Researcher: The target is a DUF4923 family protein from Chitinophagaceae, possibly one domain of it: MKGIRYLFSLLIVISLFSSCSKSNDEVLSPAIVGKWMSTSVYSQDNGQFNWVATNNYREFITFNADSRFSIFTDVPGGNGTYTYNNQQRSISLHFEAASGGSSRTENRSVENISGEKLVVAFFNPQGELVNKVEYQRVR

The starting design is an 88-residue minibinder: QEYLKEERKKRLKRIKNRLIFFASIVKRRIAAADDDDDDDDNLKKLKKILELIKKAIRKVDAADDEDDEDDIEDAVKDIVKKIRKVLR

Here is the predicted structure of the unmutated complex.
Amino acid sequence: MKGIRYLFSLLIVISLFSSCSKSNDEVLSPAIVGKWMSTSVYSQDNGQFNWVATNNYREFITFNADSRFSIFTDVPGGNGTYTYNNQQRSISLHFEAASGGSSRTENRSVENISGEKLVVAFFNPQGELVNKVEYQRVR
Amino acid sequence: QEYLKEERKKRLKRIKNRLIFFASIVKRRIAAADDDDDDDDNLKKLKKILELIKKAIRKVDAADDEDDEDDIEDAVKDIVKKIRKVLR
């Protein structure tokens, strides 16, 4: 029985190292950390998608290093925890329940990210595009 | 005269962009809840708000005078109130 315990412990350590060896995820996770302000939305009007500026009616998303996020807009936004998957280019937002509501999860596809710009897309469960949002980093 | 007409076009464009922004938020919330075929009163309210936004956008596209602008401003105020209640 002693040898089985060593083998099990060794396998766990190896699995943990293998799980953590993908350095690309660690490099890109810091890239979304910060405050972002919407500049335009890609939305459907009369059956056609167009980019429309969000003058003065902006959405701010803050992604904190501690995996918490907050959204501020002219209407109630939300807050909670997030995960970012660099390989799948996806963000999962877990919204904490508001008064009288329940928690929910919303997913975003990351179409483009740089030090100054973030473009995300939102798809419905049928895989159809709902909209995209372009953000600019706020210092 | 010409100046006032151009300023009206700018105001209407800003209002339309605001409505499209609200629609984008509401559409995302509807899509996030779409797997639930449930009796969720919030989902029904969100769908109704989206129709009000679409109607307001049509009013902006058809607007010609100051009475149309006043009607549009009233519609936007109503939409904002309704969104704030549903998204609380």

Where does it sit?

Modeller: Binder helix 1 lies across target strands carrying D45, V52, E59, F122 and N131, and reaches loop residue Y57. Helix 3 meets the target's D74–P76 loop. Structures and outcomes here are all computed, not measured. Every swap is in the binder, and each variant is compared with the parent, the best design so far.

Researcher: What happens with R28H, R29Q, D35S and I83L?

Modeller: The modelled interaction gets much weaker. On helix 1, H28 still touches target F122 but loses arginine's salt bridge to E59. Q29 only grazes target R104 and S35 leaves P125, while L83 on helix 3 keeps target V75. The lost bridge is a plausible cause, though it isn't isolated.

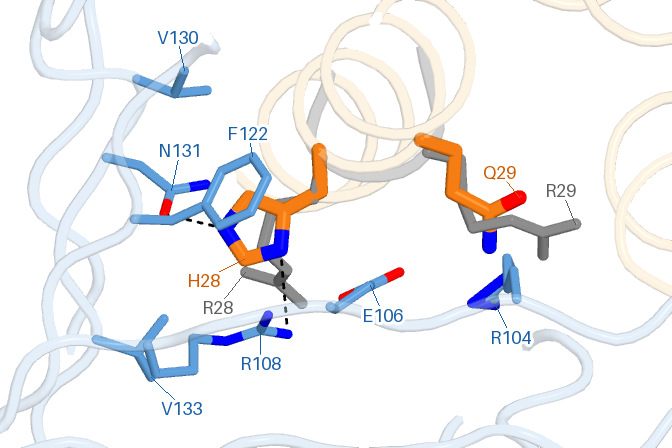
R28H and R29Q near target R104, E106, R108 and F122, with old side chains gray, new ones orange and target residues blue. The close-ups each come from a single predicted structure, whose polar contacts are dashed; the text follows the consensus of the predictions, so the two can differ.

Researcher: And F22L with S24A, both on helix 1?

Modeller: That variant is superior by the score and becomes the parent. A24 keeps the backbone hydrogen bond to target N131, which needs no hydroxyl. L22 largely withdraws from target V75, and binder I25 settles there. Binder R18 also pairs with target D74, so the smaller side chains may let the helix seat better.

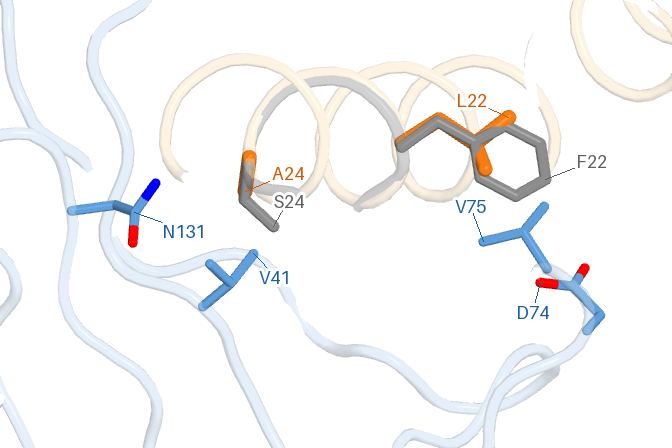
S24A and F22L with target V41, D74, V75 and N131.

Researcher: What about N17R, R18D, F21Y and D34E?

Modeller: Together they are predicted to be neutral, so the parent stays. D18 trades the salt bridge with target D74 for hydrogen bonds to N55 and N56. R17 and Y21 bond to the target backbone at A53 and E59, and E34 makes no lasting contact. Gains and losses may cancel.

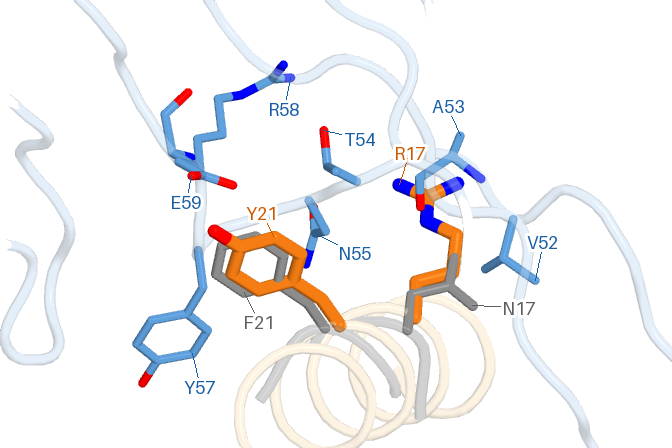
F21Y and N17R beside target V52, A53, N55, Y57 and E59.

Researcher: Suppose we take F21H and D34E?

Modeller: The calculation has no preference. F21 rests against target Y57, E59 and T73, whereas H21 only skims that area, and E34 just brushes target Q126. The phenyl ring's packing seems dispensable.

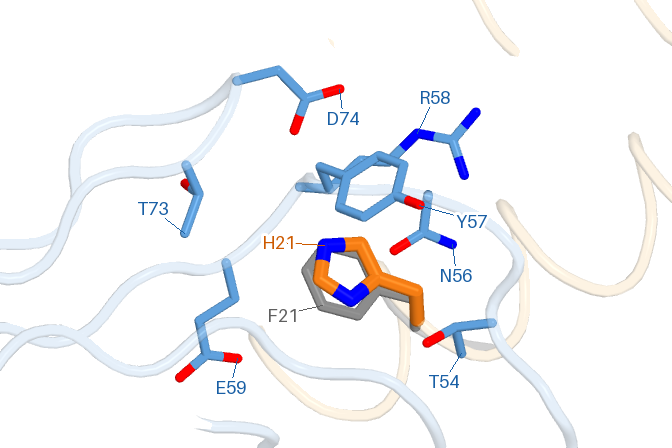
F21H among target Y57, R58, E59 and T73.

Researcher: How do N17E, R18D, F21T and L87F fare?

Modeller: They are predicted to be beneficial, and all four carry forward. E17 hydrogen-bonds to target N55, and D18 leaves target D74 to bond with N56. Carboxylates are good acceptors for such an asparagine loop. The small T21 keeps target Y57, which binder L22 and V80 now also contact, and F87 on helix 3 stays on target P76. No single swap can take the credit.

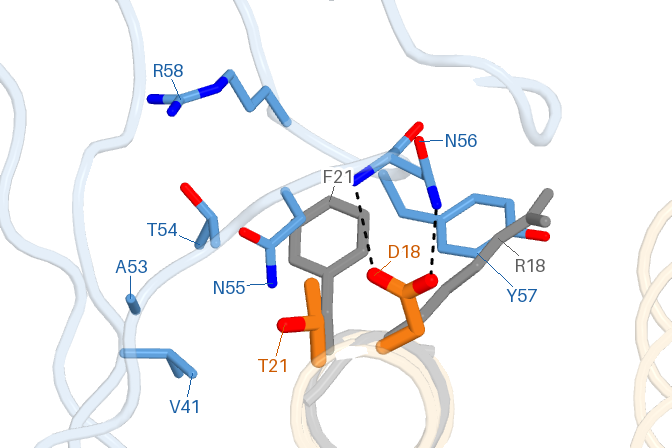
F21T and R18D facing target N55, N56 and Y57.

Researcher: What do I20K, L22F, I25A and R29L do?

Modeller: The calculation strongly disfavors them. K20 forms a salt bridge with target D45, but binder K16 loses its own. F22 spreads over target Y57, D74 and V75 as binder T21 leaves Y57. A25 offers target V75 less side chain, and L29 moves from target R104 to P76. Disturbed packing along helix 1 may be the cost.

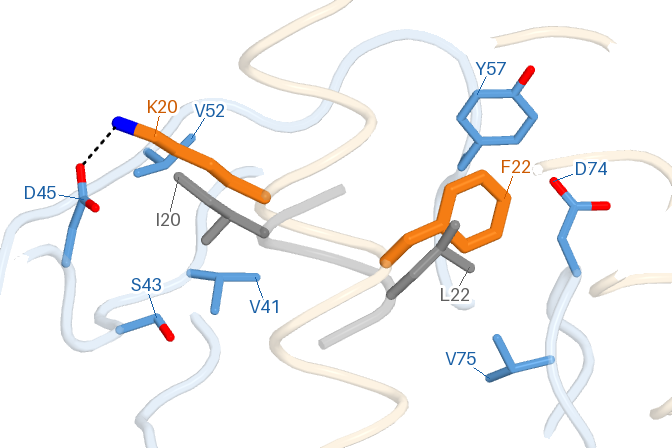
I20K and L22F with target D45, V52, Y57, D74 and V75.

Researcher: And T21F, A24S, E69V and V86A?

Modeller: The variant is level by the score. F21 covers more of the target, from V41 to E59, and S24 hydrogen-bonds to target N131, but binder R28 lets go of N131 and I25 leaves target V75. Positions 69 and 86 on helix 3 stay clear of the target. Extra bulk at 21 brings no evident gain.

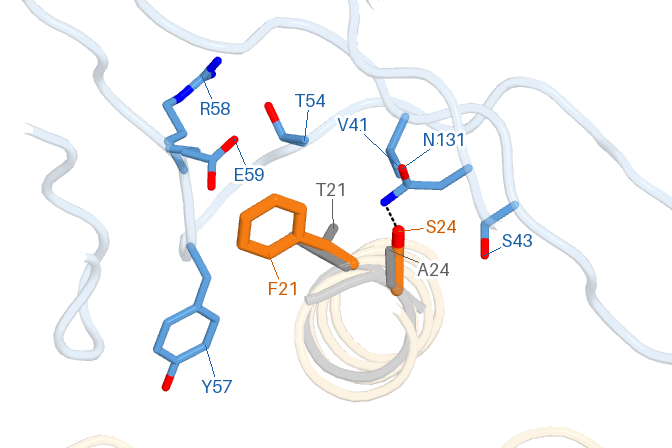
T21F and A24S near target V41, Y57, E59 and N131.

Researcher: What is the call on K16H, L22A, I25V and K27L?

Modeller: They are predicted to be strongly deleterious. H16 reduces the salt bridge with target D45 to a hydrogen bond, and A22 loses target Y57. V25 keeps target V75, but L27 has no side-chain donor to replace lysine's bond to the target Q44 backbone. These losses along helix 1 may add up.

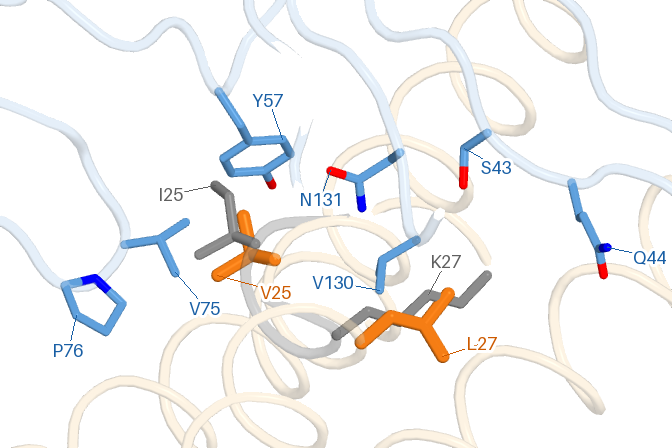
K27L and I25V with target Q44, V75 and N131.

Researcher: How about R14I with A23R?

Modeller: The modelled interaction is about unchanged. I14 leans on target N55, which arginine only grazes. Unlike alanine, R23 reaches target S43, Q44 and D45, but binder K16 and I20 lose D45. It looks like one partner replacing others.

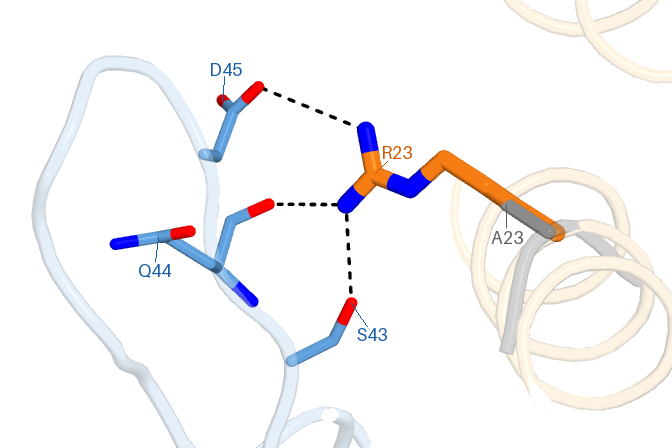
A23R beside target S43, Q44 and D45.

Researcher: And A23R with I25Y?

Modeller: That pair is predicted to be neutral. R23 again takes target D45 from binder K16 and I20. Y25 keeps target V75 and adds a hydrogen bond to the P76 backbone, so there appears to be room for a ring.

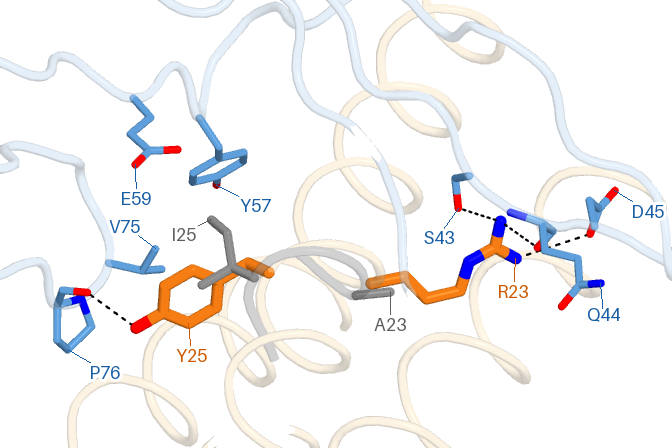
I25Y and A23R with target S43, Q44, D45, V75 and P76.

Researcher: What comes of D18H and R88Q?

Modeller: The result is inferior by the score. H18 keeps target Y57 but gives up aspartate's bonds to N56 for one to D74, and binder E17 shifts from target V52 and N55 to N56. The binder's last residue scarcely meets the target either way, so position 18 is the likelier cause.

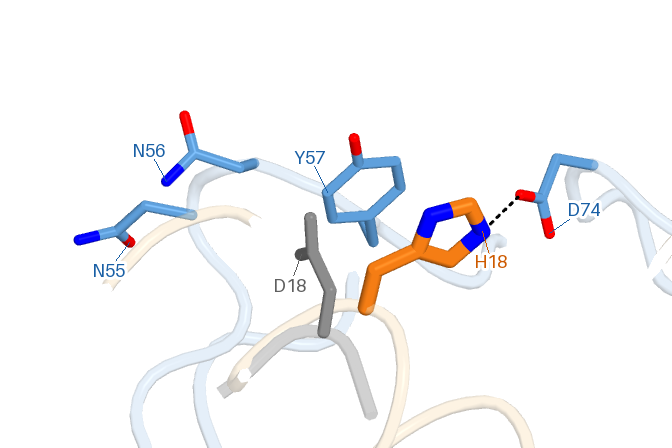
D18H among target N55, N56, Y57 and D74.

Researcher: What about K16Y, E17L, D34Y and D35V?

Modeller: They are neither favored nor disfavored by the calculation. Y16 replaces the salt bridge to target D45 with a hydrogen bond and packing. L17 keeps target V52 while binder D18 takes up bonding to N55. V35 gains target P125, which Y34 merely brushes. Charge at 16 and 17 seems replaceable.

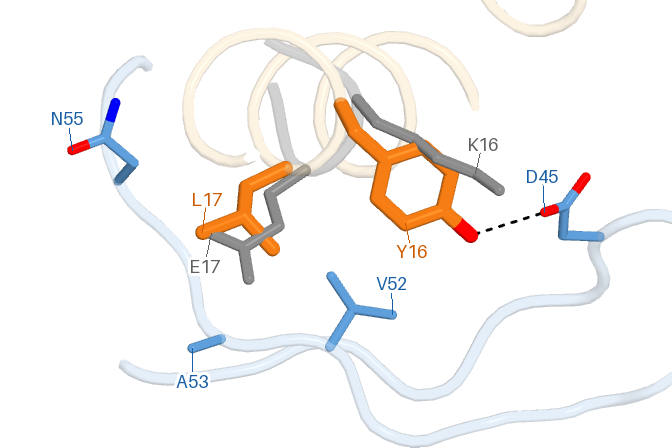
E17L and K16Y near target D45, V52 and N55.

Researcher: And R14Q, R28L, R29W and V76W?

Modeller: The predicted effect is strongly deleterious. The binder shifts, and its D18, L22 and V80 all leave target Y57. L28 retains target F122 but cannot bond to E59 or N131. W29 moves from target R104 to V75, Q14 rests on N55, and binder W76 finds no partner. Losing R28 may release an anchor, though the shift makes blame uncertain.

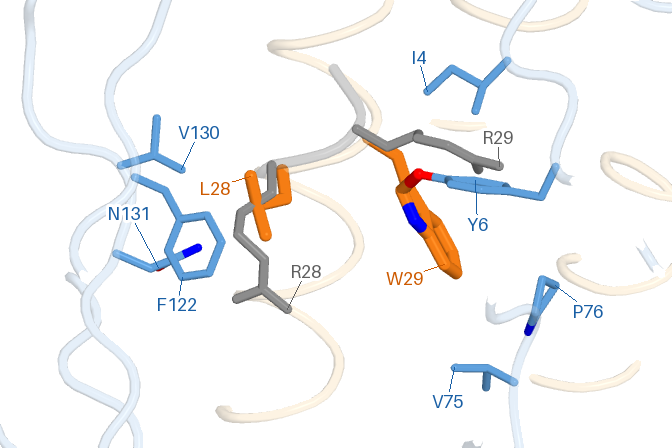
R28L and R29W with target V75, P76, F122 and N131.

Researcher: How does A24I with K27L come out?

Modeller: The modelled interaction gets weaker. I24 fills space by target V41 and S43, but both it and binder R28 lose their hydrogen bonds to N131. L27 again drops the target Q44 backbone. Added hydrophobic contact apparently doesn't repay those polar bonds.

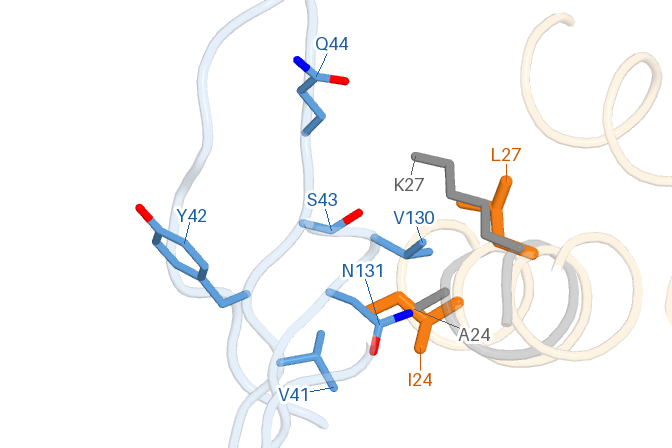
A24I and K27L beside target V41, S43, Q44 and N131.

Researcher: What of R28Y, V80T, R84Y and F87L?

Modeller: The calculation disfavors them. Y28 hydrogen-bonds to target E106 and R108 but abandons E59 and N131. On helix 3, T80 adds a bond to target Y57 and L87 keeps P76, while Y84 lies on V75 and P76 without arginine's bond to the D74 backbone. Either lost arginine could be responsible.

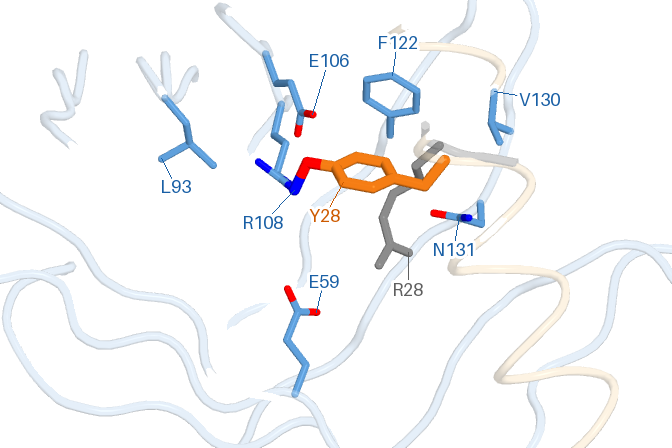
R28Y among target E59, E106, R108, F122 and N131.

Researcher: And E17I with R84L?

Modeller: This is predicted to be deleterious. I17 keeps target V52 but loses the N55 hydrogen bond, and L84 keeps target P76 but loses the D74 backbone. Since leucine at 17 is tolerated in another variant, I suspect position 84, although branched isoleucine also suits a helix less well.

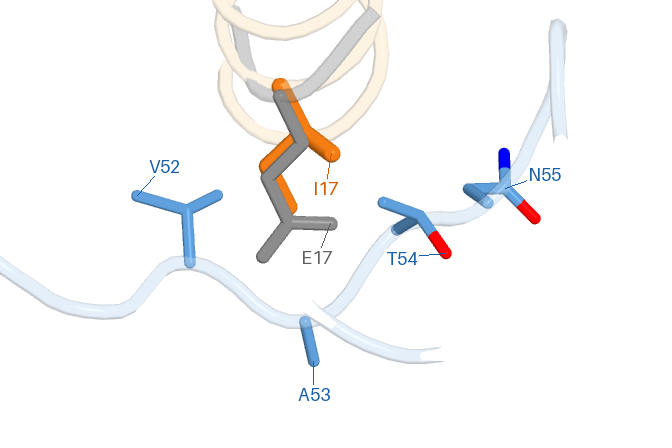
E17I with target V52, A53, T54 and N55.

Researcher: Which design is best overall?

Modeller: The one carrying N17E, R18D, F21T, F22L, S24A and L87F. It is superior to the start by the score, and its predicted interface is confident: QEYLKEERKKRLKRIKEDLITLAAIVKRRIAAADDDDDDDDNLKKLKKILELIKKAIRKVDAADDEDDEDDIEDAVKDIVKKIRKVFR

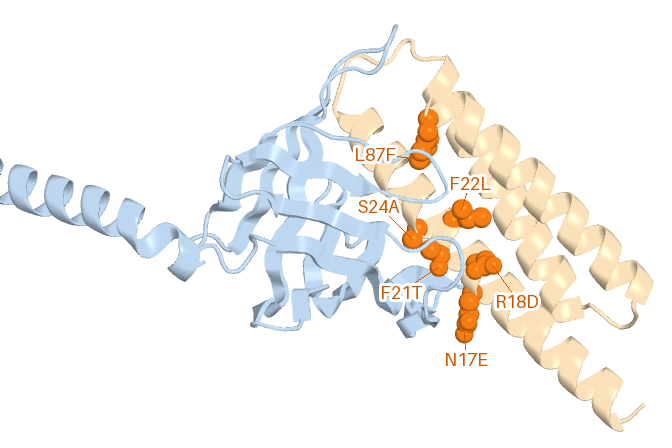
The final complex, with the target pale blue, the binder pale orange and side chains that differ from the start as orange spheres.

Researcher: So what does this target want from a binder?

Modeller: The predictions favor a helix held by polar side chains around a modest hydrophobic patch, though combined swaps make each assignment an inference. Binder R28 pairs with target E59 and bonds to N131, while K27 and R84 donate hydrogen bonds to the target backbone at Q44 and D74. Every variant replacing one of these fares worse, as does every one replacing R29, whose contacts with the like-charged target R104 don't explain why.

The calculation also favors aspartate at binder 18 for target N56, a small residue at 24 beside target N131, and nonpolar contact from L22, I25 and F87 with target Y57, V75 and P76 respectively. Positions 16, 17 and 21 tolerate variety, and adding another partner for target D45 tends only to displace K16. Above all, the predictions argue against trading the polar anchors for hydrophobic bulk.